# Redesigning a nanobody against a bacterial DUF2442 protein

The target is a bacterial DUF2442 domain-containing protein: MKYPRINYIEILENYKIFVIFNNGQIKIYSVSNLLNEKPFTAFRDKNLFLNAKKEQNGYGIIWNDEIDISEYEIWKNGKNIINLKNL

The starting nanobody, numbered sequentially along its chain, is: QVQLVETGGGLVQAGGSLRLSCAASGNISSAKLMGWFRQAPGKQRELVAAIMRSGRLVYADSVKGRFTISRDNTKGSVYLQMNSLKPEDTAVYYCAALDIDESVGPTMYWGRGTQVTVSS

The two are predicted to dock like this:
């Protein structure tokens, strides 16, 4: 299954991530529900969470060698900001 | 209340250029994103270009190198310079602003749109 790559990311308040995909979709993804699961328990250090980087080809978000989140996870479970289909 | 008004659309030959302008009423200086979407007949609305509050620029792959988004920091006006236009760029172009309020969440404001038609 083909799904879009990430074009842009930005960290928001309250463990949320603003994401723009290559197809123009915009989503907000929350890691709040992951904070009790390894390896994401490390995000209780907010400085680590704030250092998120988009993987150079858009395949995910990387914090370090042990912690990343795939573009598929964000696409599947992120909340749409706009419903482009109904516009 | 925020209102967005687009100007600058029209008919142009392939290879030509147009400059779109978006005037905003109301305070949108804190908007997370301002930019341009477009919608061709029978297609979903798609992002063309955006300026983030941080000043970072985002472009759709299909327009990179041909379109340039810019902002007047004092007025909050947003512009889209469209060069090397192709028939595939034909669409209604909408100015958009995204505001994210911590208590009410995200709100997207849309202009009414301006038609851009590129003839071959």
């Amino acid at each position: 299954m083909k799904y879009p790559r990430i074009n842009y990311i930005e960290i928001l308040e309250n463990y949320k991530i603003f994401v723009i995909f290559n197809n123009g979709q915009i989503k907000i993804y929350s890691v709040s529900n992951l904070l009790n699961e390894k390896p994401f328990t490390a995000f209780r250090d907010k400085n680590l969470f704030l250092n998120a980087k988009k993987e150079q080809n858009g395949y995910g978000i990387i914090w370090n060698d042990e912690i990343d989140i795939s573009e598929y996870e964000i696409w599947k479970n992120g909340k749409n900001i706009i419903n482009l289909k109904n516009l | 209340q925020v209102q967005l008004v687009e100007t600058g659309g029209g008919l142009v030959q392939a290879g030509g250029s147009l400059r779109l302008s978006c005037a905003a009423s109301g305070n949108i200086s804190s908007a997370k994103l301002m930019g341009w979407f477009r919608q061709a007949p029978g297609k979903q609305r798609e992002l063309v270009a955006a300026i983030m509050r941080s000043g970072r620029l985002v472009y759709a792959d299909s327009v990179k190198g041909r379109f340039t988004i810019s902002r007047d920091n004092t007025k909050g006006s947003v512009y889209l310079q469209m060069n090397s236009l192709k028939p595939e760029d034909t669409a209604v172009y909408y100015c958009a602003a995204l505001d994210i309020d911590e208590s009410v969440g995200p709100t997207m404001y849309w202009g009414r749109g301006t038609q851009v038609t590129v003839s071959s």

All structures here are computer models, and every effect on binding is predicted from them, not measured.

## Variant 1: Y59->K

In the starting nanobody, our first template, Y59 of CDR2 makes a backbone hydrogen bond to target N7. Does Y59->K weaken predicted binding?

Result: Yes, it does. K59 has no stable partner, and nanobody F37, Q39 and L47 also lose contacts, so the disturbance reaches into the framework.

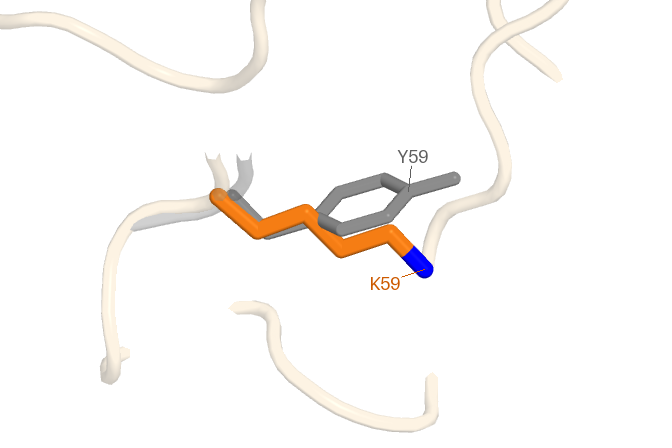
Y59->K, with the old nanobody overlaid on the new pose, the old side chain gray and the new one orange; target residues, blue in close-ups, are too distant to draw. Throughout, dashed lines are the polar contacts of just the one model drawn; some don't hold up in repeat predictions, and the text doesn't count them.

## Variant 2: Y59->G

Glycine removes the side chain from the residue bonded to target N7. Only changes that improve predicted binding are kept, so does Y59->G qualify?

Result: It doesn't; predicted binding is flat. The same contacts vanish as with lysine, but nanobody F37 and L47 find new partners in the target's C-terminal tail, which may compensate.

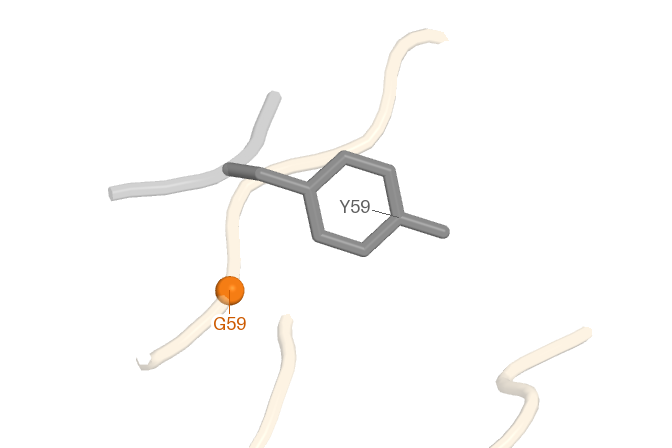
Y59->G, with no target residue near enough to show.

## Variant 3: M108->S

M108 in CDR3 rests against target I82. Does M108->S sacrifice modelled binding strength?

Result: No, predicted strength is preserved, and the template stays. Serine only grazes I82, suggesting that the methionine contact is dispensable.

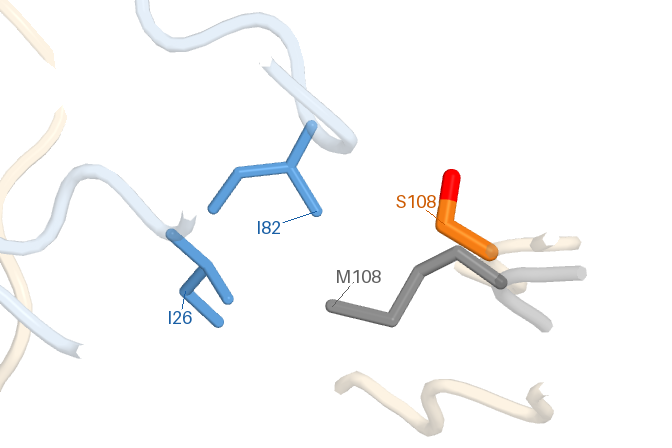
M108->S beside target I26 and I82.

## Variant 4: K32->I

K32 in CDR1 forms a salt bridge with target E10 and lies against target F18. Is K32->I harmful or helpful?

Result: Helpful, the model suggests, and this becomes the template. I32 packs against both E10 and F18, and the pose shifts, bringing nanobody L33 and F37 onto target L84. A compact hydrophobic group beside the aromatic ring may be worth more than a salt bridge that competes with water.

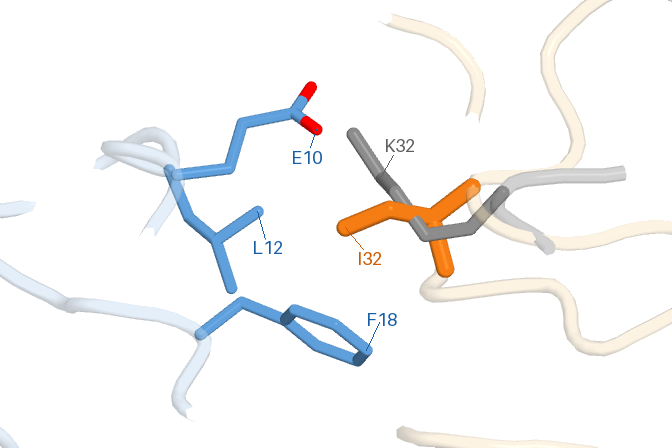
K32->I with target E10, L12 and F18.

## Variant 5: M34->I

M34 in CDR1 makes no lasting contact with the target. Does M34->I represent an improvement in predicted binding?

Result: No; it is neither better nor worse, so M34 stays. I34 has no target partner either. The pose moves, with nanobody F37 trading target L84 and L87 for I26 and I82, apparently an even exchange.

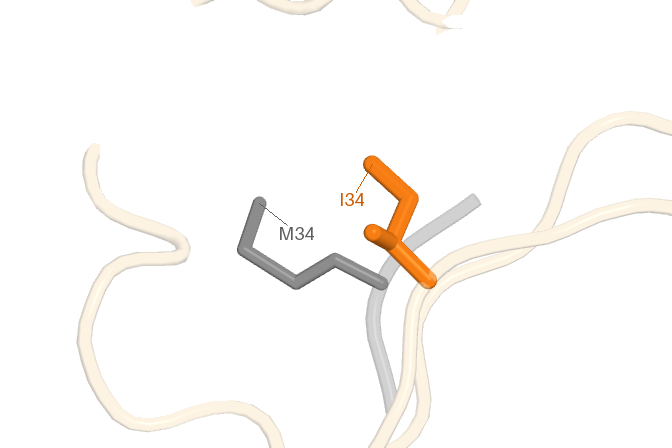
M34->I, with no target residue within drawing range.

## Variant 6: S54->H and P106->L

S54 in CDR2 hydrogen-bonds to target Y8, while P106 in CDR3 sits against target I81. Do S54->H and P106->L weaken computed binding?

Result: No, it looks unaffected, and neither is kept. In a shifted pose, H54 bonds to target E10 and L106 meets target I28 and L84. Each position swaps one contact for a similar kind, which could explain the tie.

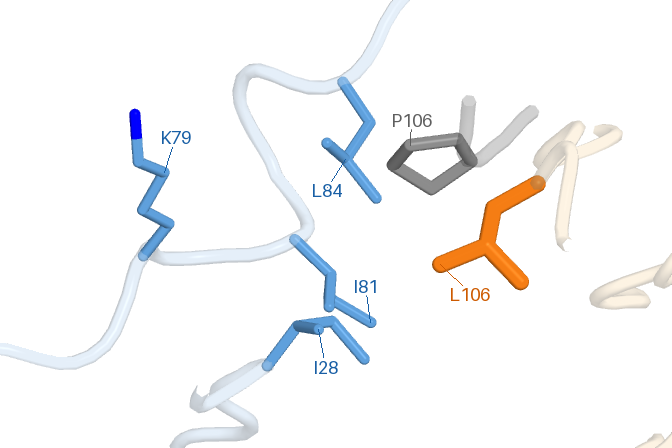
P106->L among target I28, K79, I81 and L84.

## Variant 7: R53->G

R53 in CDR2 forms a salt bridge with target E10. Does R53->G qualify for a place in the template?

Result: It doesn't; predicted binding goes down. G53 loses touch with the target and the pose changes. With nanobody K32 already replaced, arginine is probably a valuable partner for E10's negative charge, though glycine may also loosen the loop.

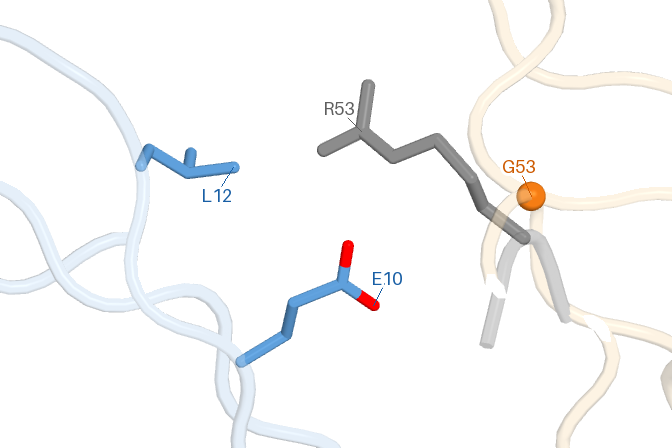
R53->G near target E10 and L12.

## Variant 8: S54->T and M108->S

Nanobody S54 bonds to target Y8, and nanobody M108 leans on target I82. Does combining S54->T with M108->S sacrifice predicted strength?

Result: No, predicted strength improves, and both join the template. T54 keeps the Y8 bond, while S108 makes no regular contact. The pose shifts, placing nanobody L33 on target F18 and nanobody F37 on target I26 and I82.

Threonine's branched side chain might steady CDR2. However, M108->S was tested alone only on an earlier template, so the credit belongs to the pair.

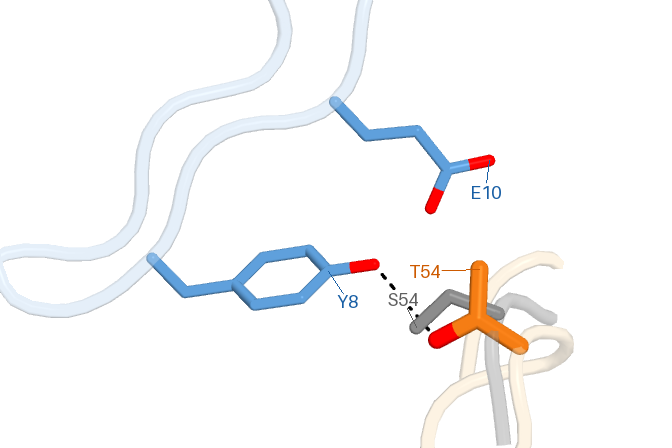
S54->T with target Y8 and E10.

## Variant 9: I32->F

Nanobody I32 touches target E10 and F18. Is the larger, aromatic side chain of I32->F harmful or helpful?

Result: Harmful, according to the prediction. F32 keeps both contacts and adds target L12, but nanobody M52 loses target I20. The ring may be bulky enough to disturb packing elsewhere on the target's strands.

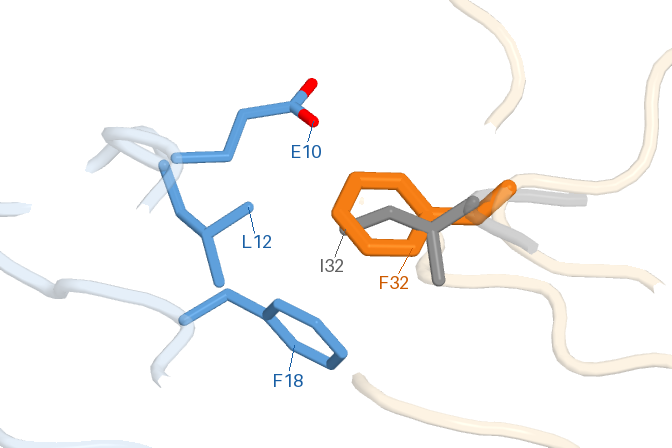
I32->F beside target E10, L12 and F18.

## Variant 10: M34->I

Nanobody M34 still lacks a consistent target contact, but the template now carries T54 and S108. Is M34->I an improvement in this setting?

Result: Yes, a predicted improvement, and it enters the template. I34 still has no target partner. Nanobody R45 gains a backbone hydrogen bond to target N83, while nanobody D61 loses its salt bridge to target R5.

These contacts do not clearly explain the gain; altered packing within the nanobody is one possibility. A change that is neutral on one template can matter on another.

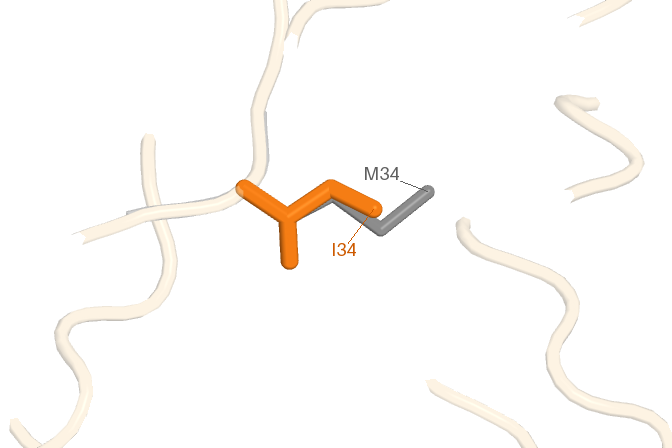
M34->I, with no target residue close enough to appear.

## Variant 11: L98->G

L98 in CDR3 only brushes target F18, I26, I81 and I82. Does L98->G weaken predicted binding?

Result: Yes, by a large margin. G98 makes no stable contact, nanobody I100 comes off target F18, and nanobody P106 comes off target I81. The new bond to target N83 also disappears. Despite its light contacts, leucine probably fills a hydrophobic space and supports the surrounding loop.

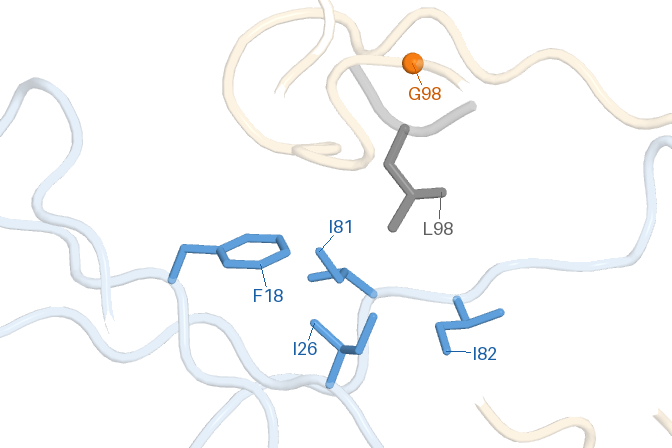
L98->G among target F18, I26, I81 and I82.

## Variant 12: L33->V and Y59->F

L33 in CDR1 packs against target F18, and Y59 in CDR2 has its backbone bond to target N7. Do the conservative changes L33->V and Y59->F qualify for keeping?

Result: They don't; computed binding falls. Both new residues retain those contacts, although nanobody R53 stops packing against target E10. The contacts leave the decline largely unexplained, and either change could be responsible.

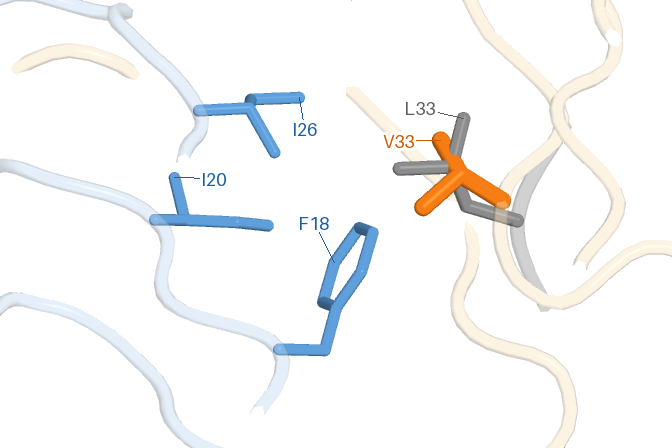
L33->V near target F18, I20 and I26.

## Variant 13: L98->F

Nanobody L98, lightly touching target F18, I26, I81 and I82, now gets a larger side chain. Does L98->F sacrifice modelled strength?

Result: Yes, predicted strength is sacrificed. F98 presses against I81 and I82, but no longer reaches F18 or I26, and nanobody P106 loses I81. With both glycine and phenylalanine faring worse, this space seems to suit leucine's size and shape.

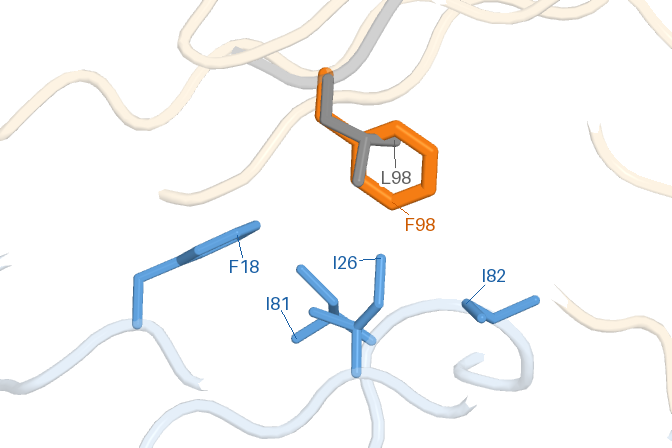
L98->F with target F18, I26, I81 and I82.

## Variant 14: I32->S and E102->I

Nanobody I32 covers target E10 and F18. E102 in CDR3 lies against target E13 and hydrogen-bonds to target N14. Is pairing I32->S with E102->I harmful or helpful?

Result: Harmful, in the model. S32 holds neither contact, and I102 meets target K16 instead. Nanobody L33, R53 and T54 lose contacts too. Less hydrophobic cover on F18 is a plausible cause, but so is the missing N14 bond.

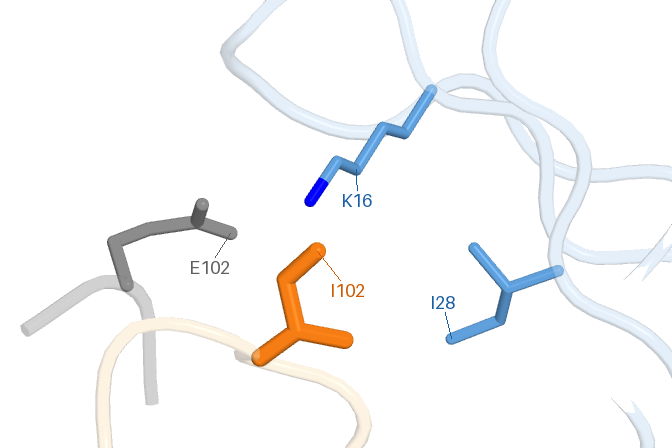
E102->I near target K16 and I28, with the old nanobody overlaid on the new pose.

## Variant 15: T54->N

Nanobody T54 hydrogen-bonds to target Y8. Does T54->N represent an improvement in computed binding?

Result: No; the prediction is neither better nor worse, so T54 stays. Asparagine's amide keeps the Y8 bond, apparently standing in for the hydroxyl. Nanobody R53 loses its packing against target E10 without an evident net cost.

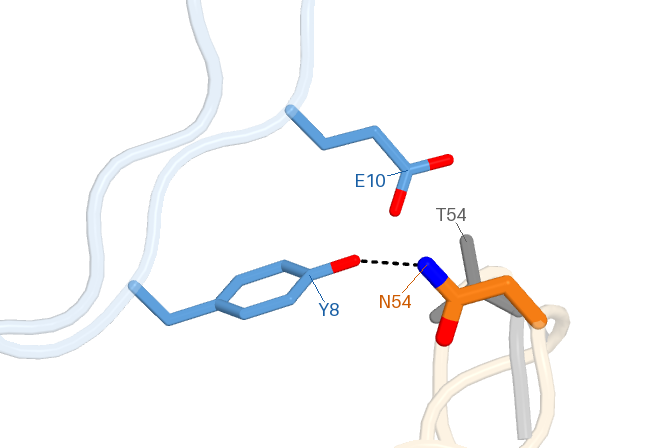
T54->N beside target Y8 and E10.

## Variant 16: T54->W and I100->V

Nanobody T54 bonds to target Y8, while I100 in CDR3 rests on target L12 and F18. Do T54->W and I100->V weaken predicted binding?

Result: No, it looks unaffected, and the template is unchanged. W54 hydrogen-bonds to target E10 instead, and V100 keeps both hydrophobic partners. Each position seems able to do its job with a side chain of a different size.

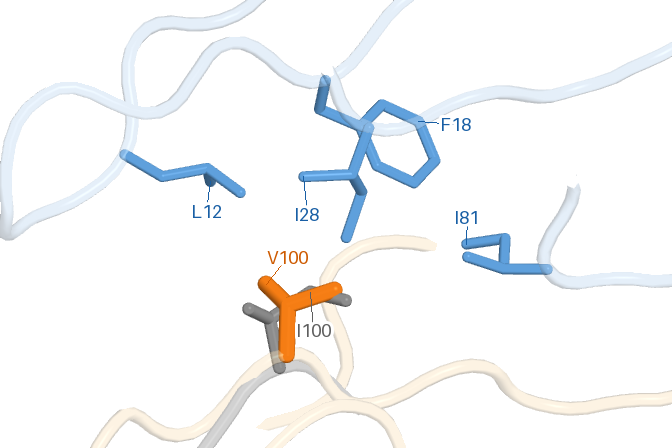
I100->V among target L12, F18, I28 and I81.

## Variant 17: M52->I and I100->F

M52 in CDR2 spans target Y8, F18 and I20, and nanobody I100 contacts target L12 and F18. Do M52->I and I100->F earn a place in the template?

Result: They don't; predicted binding is flat. I52 retains only Y8, while F100 reaches target L12, K16 and I28. The ring's new packing may offset the lost contacts, including some made by nanobody I32, R53 and T54, but the two effects cannot be separated.

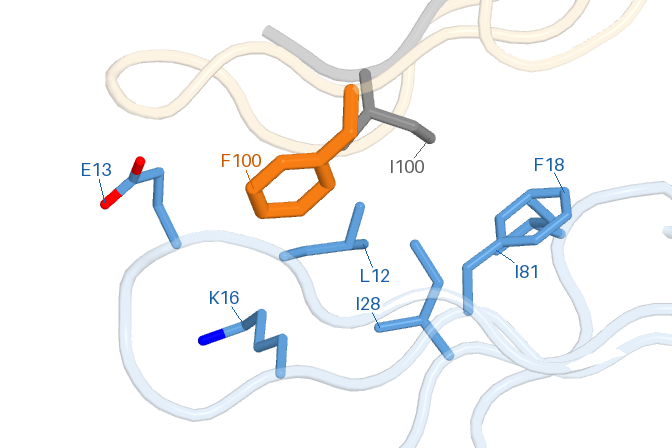
I100->F with target L12, E13, K16, F18, I28 and I81.

## The final design

The best design is variant 10, carrying K32->I, M34->I, S54->T and M108->S. It is predicted to bind far better than the starting nanobody, and its interface is modelled with confidence.

Its sequence is: QVQLVETGGGLVQAGGSLRLSCAASGNISSAILIGWFRQAPGKQRELVAAIMRTGRLVYADSVKGRFTISRDNTKGSVYLQMNSLKPEDTAVYYCAALDIDESVGPTSYWGRGTQVTVSS

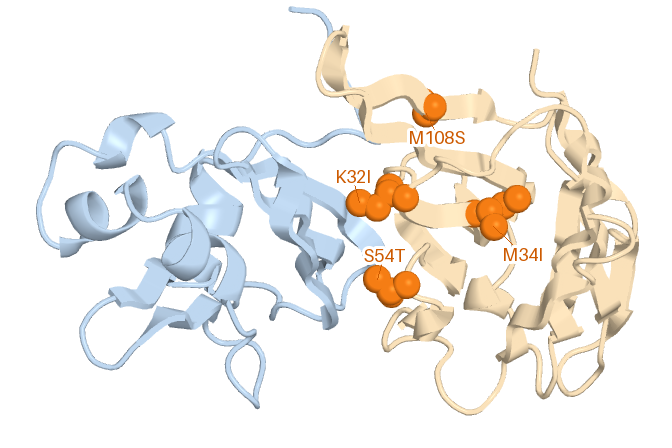
The final complex, with the target pale blue, the nanobody pale orange and the side chains that differ from the start as orange spheres.

## What this target wants from a binder

The predictions favor medium-sized aliphatic side chains around target F18 and its hydrophobic neighbors. The clearest cases are nanobody I32 and L98. Nanobody L33, M52 and I100 complete the cover on F18, while F37, P106 and W110 cover the target's I81 and I82 patch. The framework contacts, including those of nanobody R45, L47 and D61, go untested by direct changes.

Around this core, the models favor a positive partner for target E10, supplied by nanobody R53, and a hydrogen-bonding side chain at nanobody position 54, where several kinds appear tolerated. T54 and S108 help as a pair, and I34 helps once they are present, apparently indirectly.

The predictions argue against phenylalanine at nanobody positions 32 and 98, lysine at 59 and glycine at 53. Above all, they disfavor glycine at 98, where a leucine that scarcely meets the target appears to hold much of the interface in place.